Reading changes in a minibinder against a Nocardia HIT domain-containing protein

The target, a HIT domain-containing protein from Nocardia, or possibly one domain of it: MSPVVHAGDLVLVTHRPADGEWARPGYLFVEPRRHVATLDLLDDAEMVAFARAVRSSMSVLRRVLEPAHVFTFVAGLSVAGVHLHQHIFTRPAGTARDVAWHDADFPGAPRIPASELDALCAELAAVWSADQ

The starting binder, 94 residues long: HFFEVLREKKKEILKIAKENLSKEDYSLFRFYFNVFIEDNIPHMDLSDEKKIALLNKAVADFKAYIKKGGEDLEEYIEGEIESMEDLANALAAQ

This is the structural model for those sequences.
């Protein structure tokens, strides 16, 4: 189950779920509520809401986790039935320079207990709401 | 149900990848697995049974790739993404 950070009228923002007993903090998905596969299928209102959610996702991650960088991408592959999601994730402060930009789960990456993930997402949600 | 199977299969496939791939290739494989398998399959409009079938295919294909010598991981990943997409589309049509 992916914890919710923000539930808008047109978009939903969730955190990547815990992996067993541990969670990798600071990995979000922005997705439209309507079941569509690719960005070019969003209407104007959805595109605006989506883009604002991406902007807000990056902002709250920077403020709460103070990462070295926030990276974002859409993988671009459309598979029938795959719901569009944009990846937004943190590169932690102090990450070794030879860790590839895309390697979010590198061996030394921060982990928190799975039981603490909901509290982190509530904190992100509170910061999100304060910025509106 | 799906997430329990995913957790078990993830441990298995990452152990095989760590034991058989260079440090650089293992990093690339983790990215591929996280993004195209672990994050992507839950976002598919498929039953848990069909999602598990996709996951089992991904694990079986990687084991076969390693058994054949494990060369050119990037080419394997590109082909695997395409074949997983084909199977996902076929399962969605059922």
């Amino acid at each position: 189950m992916s914890p919710v950070v923000h539930a808008g009228d047109l978009v939903l923002v969730t955190h990547r779920p815990a992996d067993g007993e541990w969670a990798r903090p600071g990995y979000l998905f922005v997705e439209p509520r309507r079941h569509v596969a690719t960005l070019d299928l969003l209407d104007d209102a959805e595109m605006v809401a989506f883009a604002r959610a991406v902007r807000s996702s990056m902002s709250v991650l920077r403020r709460v986790l103070e990462p070295a960088h926030v990276f974002t991408f859409v993988a671009g592959l459309s598979v029938a039935g795959v719901h569009l999601h944009q990846h937004i994730f943190t590169r932690p402060a102090g990450t070794a320079r030879d860790v590839a930009w895309h390697d979010a789960d590198f061996p030394g990456a921060p982990r928190i207990p799975a039981s603490e993930l909901d509290a982190l997402c509530a904190e992100l949600a509170a910061v999100w709401s304060a910025d509106q | 149900h799906f997430f329990e199977v995913l957790r078990e299969k993830k441990k298995e496939i990452l152990k095989i990848a760590k034991e058989n791939l260079s440090k650089e290739d293992y990093s690339l494989f983790r990215f591929y697995f996280n993004v195209f398998i672990e994050d992507n399959i839950p976002h598919m409009d498929l039953s848990d049974e069909k999602k598990i079938a996709l996951l089992n295919k991904a694990v079986a294909d990687f084991k076969a790739y390693i058994k054949k010598g494990g060369e050119d991981l990037e080419e394997y990943i590109e082909g695997e993404i395409e074949s997983m997409e084909d199977l996902a589309n076929a399962l969605a049509a059922q």

The target site combines strand residues, including Phe29, Glu31, Phe73 and His87, with loops bearing Arg16, Leu77, His83, His85 and Asp103. The binder meets it mainly through helix 2 and the following loop, with further contacts from helices 1 and 4. Every structure and outcome here comes from computation, and none from measurement.

Problem. What follows from changing binder phenylalanine 31 to histidine, in helix 2?

Solution. Predicted binding is weaker than for the starting design. Phenylalanine rests against target Phe73 and His102, whereas the mutant cannot be placed reliably. A smaller, more polar ring probably suits this aromatic patch less well.

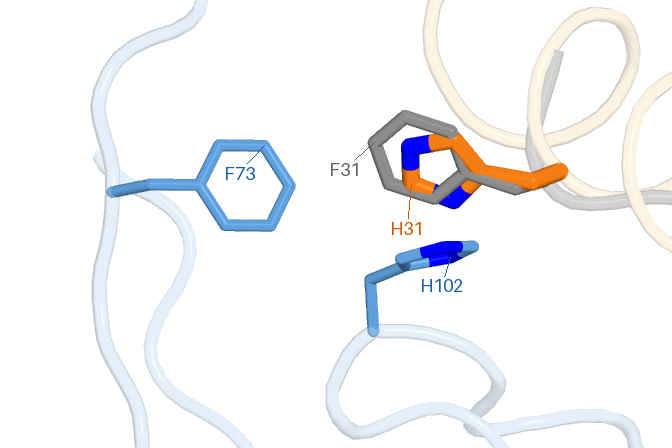
Phenylalanine 31 to histidine beside target Phe73 and His102, with the old side chain gray, the new one orange and target residues blue. The close-ups each come from a single predicted structure, whose polar contacts are dashed; the text follows the consensus of the predictions, so the two can differ.

Problem. How does the binder fare with aspartate 39 to threonine in helix 2, plus isoleucine 81 to alanine and glutamate 85 to lysine in helix 4?

Solution. It scores below the start, and its placement is uncertain. Binder Asp39 originally forms a salt bridge with target Arg16 and touches Phe29 and His87, while the other two only graze the target. No single change can be blamed.

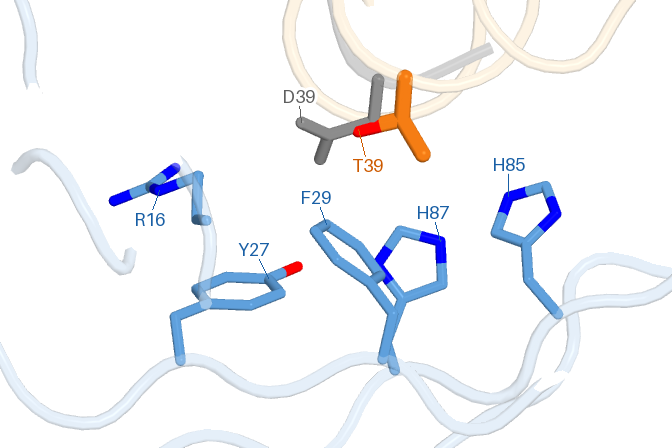
Aspartate 39 to threonine among target Arg16, Phe29 and His87.

Problem. What about aspartate 45 to leucine, in the binder's loop, with glutamate 85 to asparagine?

Solution. Computed binding holds about level, so the start remains the running best. Leucine keeps the contact with target His35 and the backbone hydrogen bond to Gly81, which needs no particular side chain. Binder Asn85 settles against target Val79.

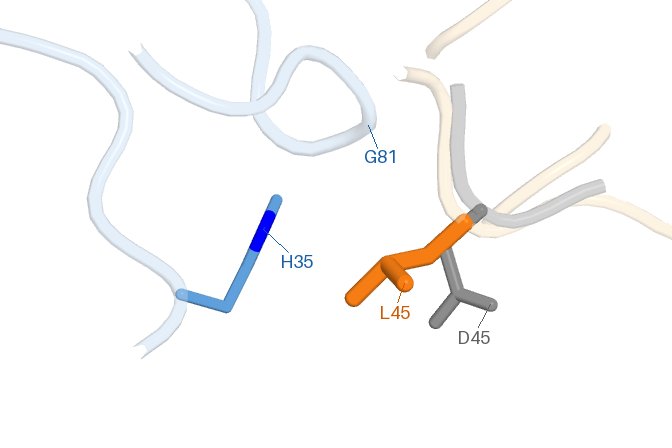
Aspartate 45 to leucine beside target His35 and Gly81.

Problem. Does asparagine 40 to aspartate, in binder helix 2, make a difference?

Solution. Computed binding goes up, and this mutant becomes the running best. Asparagine only brushes target Val82 and His85. Aspartate meets target Gly76 and hydrogen-bonds to His85 and the Leu77 backbone. Similar in size but charged, it plausibly makes a better hydrogen-bond acceptor here.

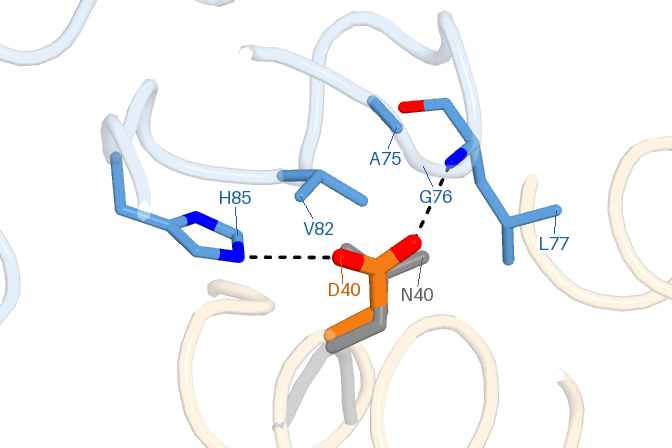
Asparagine 40 to aspartate among target Gly76, Leu77 and His85.

Problem. With Asp40 in the binder, what do aspartate 45 to glutamine and isoleucine 81 to valine do?

Solution. Predicted binding is about the same, and neither is kept. Glutamine adds contact with target His35, while the shorter valine withdraws from target Leu77. The effects may cancel, or both may be small.

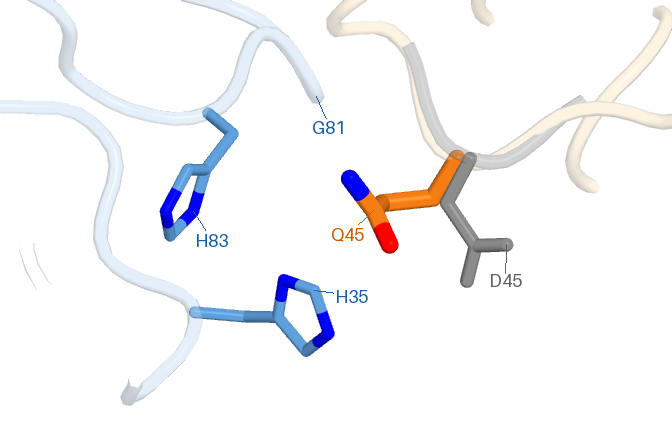
Aspartate 45 to glutamine near target His35, Gly81 and His83.

Problem. Suppose the binder takes asparagine 34 to threonine in helix 2, with histidine 43 to arginine and aspartate 45 to glutamate in the loop. What results?

Solution. Predicted binding is stronger, and all three changes carry forward. Binder Arg43 replaces a hydrogen bond to target Glu31 with a salt bridge and reaches Phe29, retaining contact with His83 and His85. Binder Glu45 meets target His35, while binder Thr34 stays peripheral. Arginine's reach and charge offer an explanation, though this mutant alone cannot assign credit.

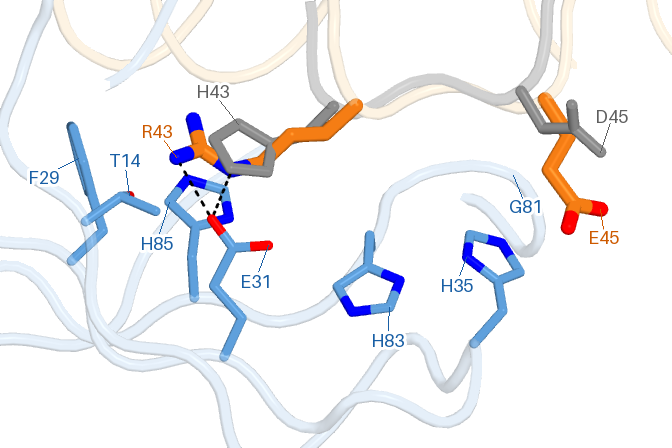
Histidine 43 to arginine and aspartate 45 to glutamate, with target Phe29, Glu31 and His35.

Problem. How do lysine 10 to asparagine in binder helix 1, glutamate 45 to lysine, and asparagine 89 to glutamine in helix 4 fare together?

Solution. They bring a large predicted loss, with no dependable bound arrangement. Removing binder Lys10 removes the salt-bridge partner of target Asp19, and the charge beside target His35 is reversed. Either could matter, as could altering binder Asn89, which touches target Val79.

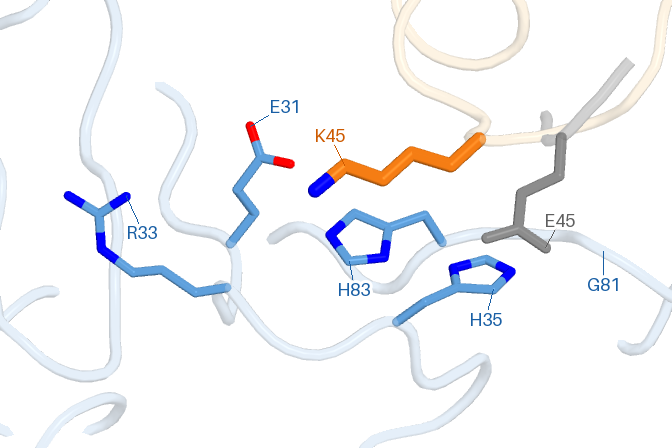
Glutamate 45 to lysine near target Glu31, Arg33 and His35.

Problem. What comes of arginine 30 to glutamine, in binder helix 2, with glutamate 85 to methionine?

Solution. Computed binding goes down sharply, and the complex becomes uncertain. In the running best, binder Arg30 pairs with target Asp103, and binder Glu85 hydrogen-bonds to the target's Ser78 backbone. Glutamine lacks the charge and methionine hydrogen-bonds poorly, so both are suspects.

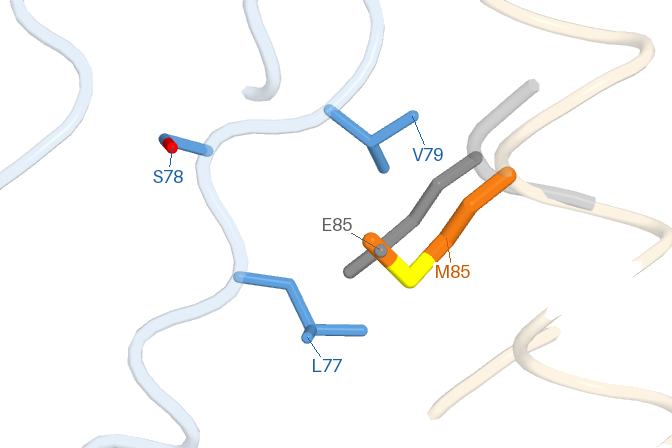
Glutamate 85 to methionine beside target Leu77, Ser78 and Val79.

Problem. Binder position 34 only skims target Arg16. What does threonine 34 to tryptophan do?

Solution. The mutant scores far below the running best and has no reliable placement. The bulky ring may crowd the target near Arg16, so a light contact need not mean spare room.

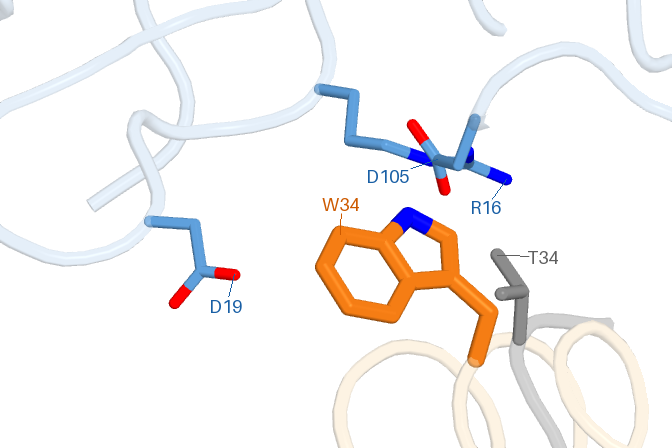
Threonine 34 to tryptophan, overlaid on the earlier design's pose, near target Arg16, Asp19 and Asp105.

Problem. What happens with binder arginine 43 to histidine alone?

Solution. Predicted binding is much weaker. Histidine still touches target Phe29, His83 and His85, but the salt bridge to Glu31 becomes a hydrogen bond. This reversal isolates position 43 and suggests that the charge pairing matters.

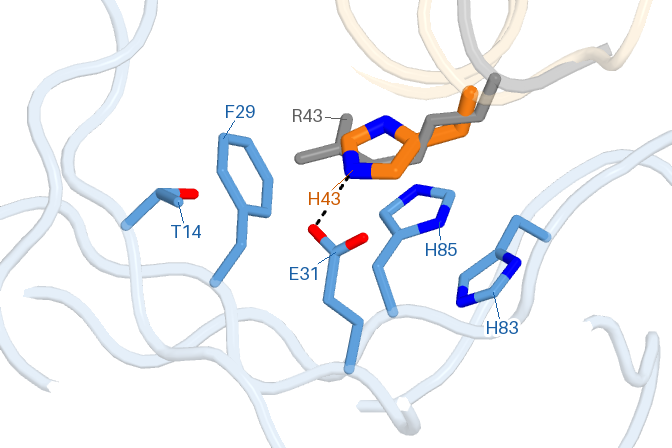
Arginine 43 to histidine among target Phe29, Glu31, His83 and His85.

Problem. How does binder helix 4 respond to isoleucine 81 to lysine and glutamate 85 to serine?

Solution. The pair is predicted to boost binding and joins the running best. Lysine, with its long hydrocarbon stem, still lies against target Leu77. Serine keeps the hydrogen bond to the target's Ser78 backbone but sheds glutamate's broader packing. These contacts do not explain the gain.

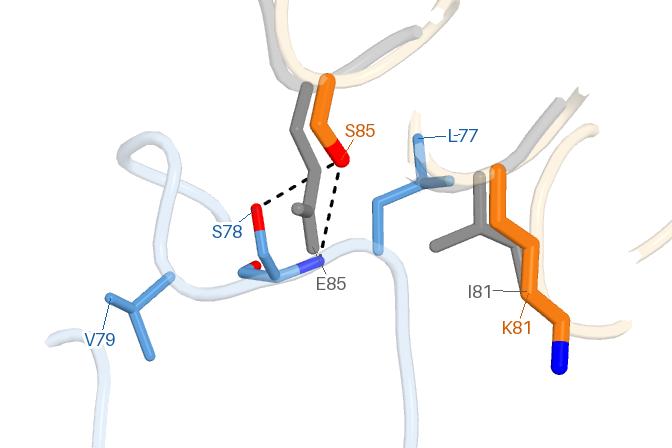
Isoleucine 81 to lysine and glutamate 85 to serine beside target Leu77, Ser78 and Val79.

Problem. In the same helix, what about lysine 81 to valine with methionine 84 to leucine?

Solution. Computed binding goes down steeply. Both positions largely lose touch with target Leu77, and binder Asp40 and Ser85 lose their hydrogen bonds to that loop's backbone. Valine is tolerated at 81 in an earlier mutant, which casts suspicion on leucine, although the backgrounds differ.

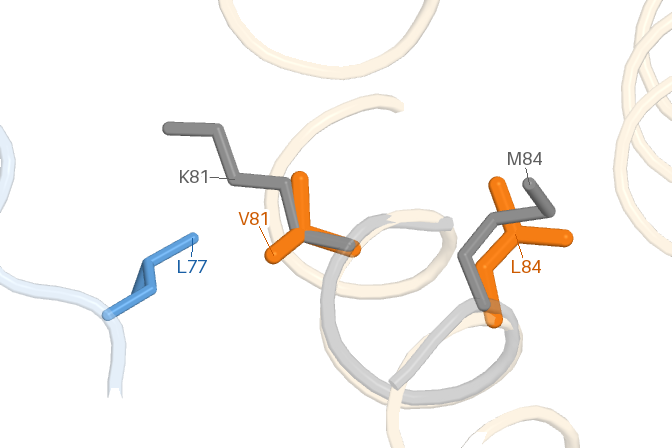
Lysine 81 to valine and methionine 84 to leucine beside target Leu77.

Problem. What is the effect of arginine 7 to histidine, in binder helix 1, with glutamate 45 to tyrosine?

Solution. Predicted binding is essentially unchanged, and the running best stands. Histidine hydrogen-bonds to target Asp19, which arginine only grazes, and tyrosine adds hydrogen bonds to target His35 and His83. Extra contacts need not yield a predicted gain.

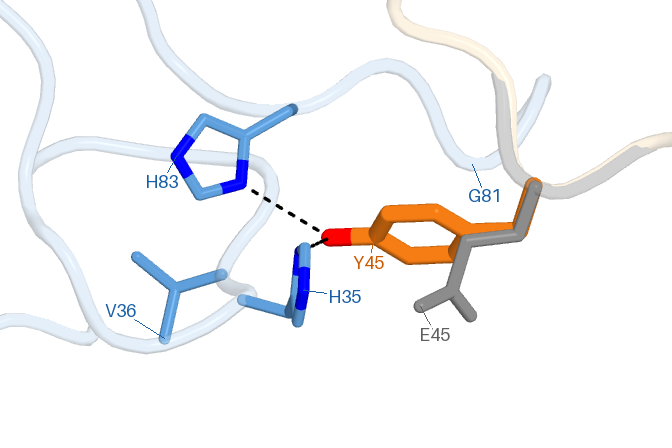
Glutamate 45 to tyrosine near target His35, Gly81 and His83.

Problem. Where does a binder with aspartate 39 to lysine, glutamate 45 to asparagine and lysine 81 to histidine land?

Solution. It scores far below the running best, without a trustworthy bound structure. Binder Lys39 would put positive charge beside target Arg16, the aspartate's partner. Repulsion is plausible, but the accompanying changes may contribute.

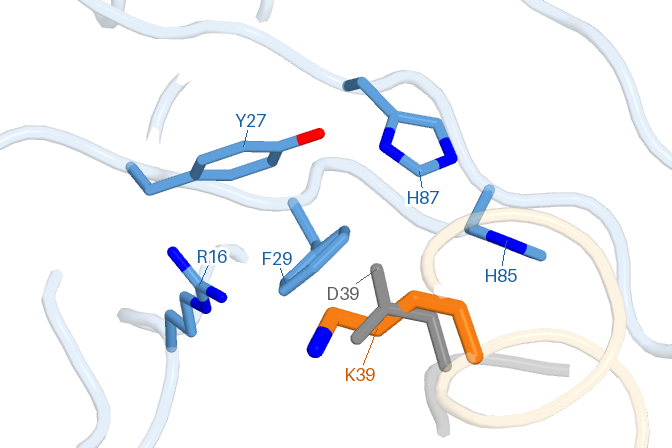
Aspartate 39 to lysine among target Arg16, Phe29 and His87.

Problem. And binder aspartate 39 to phenylalanine, by itself?

Solution. Computed binding stays roughly level, so aspartate is retained. The salt bridge disappears, but the ring nestles against target Arg16, Tyr27, Phe29 and His87. Aromatic packing apparently compensates for the charge pair.

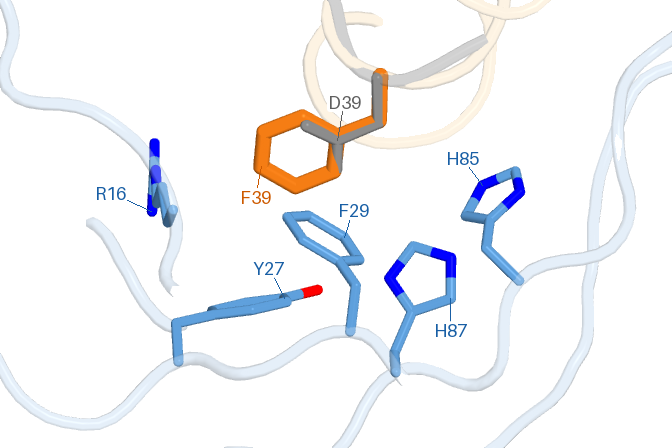
Aspartate 39 to phenylalanine among target Arg16, Tyr27, Phe29 and His87.

Problem. What does arginine 43 to isoleucine do in the binder's loop?

Solution. It is predicted to diminish binding greatly, and no convincing complex emerges. Short, branched and uncharged, isoleucine cannot form the salt bridge with target Glu31 and probably fits poorly along His83 and His85.

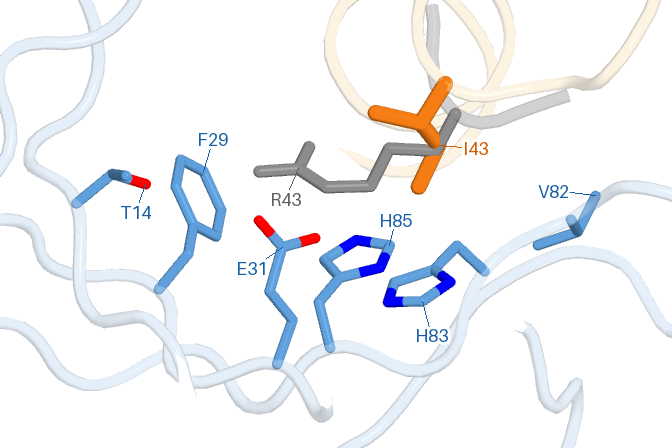
Arginine 43 to isoleucine among target Phe29, Glu31, His83 and His85.

The best design overall: HFFEVLREKKKEILKIAKENLSKEDYSLFRFYFTVFIEDDIPRMELSDEKKIALLNKAVADFKAYIKKGGEDLEEYIEGEKESMSDLANALAAQ

It carries Thr34, Asp40, Arg43, Glu45, Lys81 and Ser85. Its predicted binding is far stronger than the start's, and its interface is modelled with confidence.

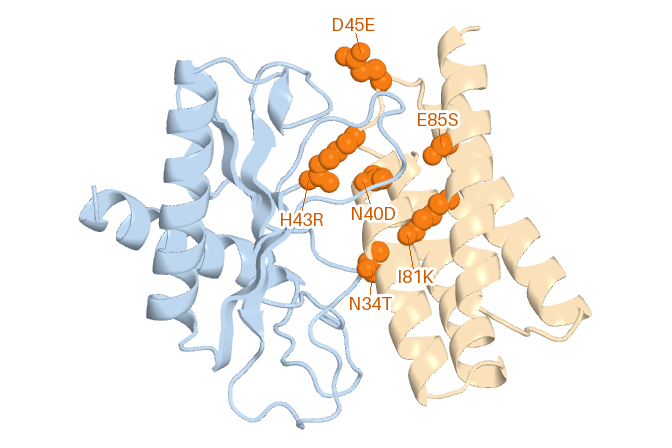
The final complex, with the target pale blue, the binder pale orange and side chains that differ from the start as orange spheres.

The predictions most clearly favor a long, positive arginine at binder position 43, facing target Glu31, and a compact acceptor, aspartate, at 40, facing target His85 and the Leu77 backbone. They prefer phenylalanine to histidine at binder position 31, and accept aspartate or phenylalanine at 39. Evidence from combined changes supports binder Lys81, Met84 and Ser85 along target Leu77 and Ser78, and keeping binder Lys10 and Arg30 opposite target Asp19 and Asp103. Binder position 45 tolerates varied side chains. The predictions argue against tryptophan at 34, histidine or isoleucine at 43 and, less certainly, lysine at 39 or 45.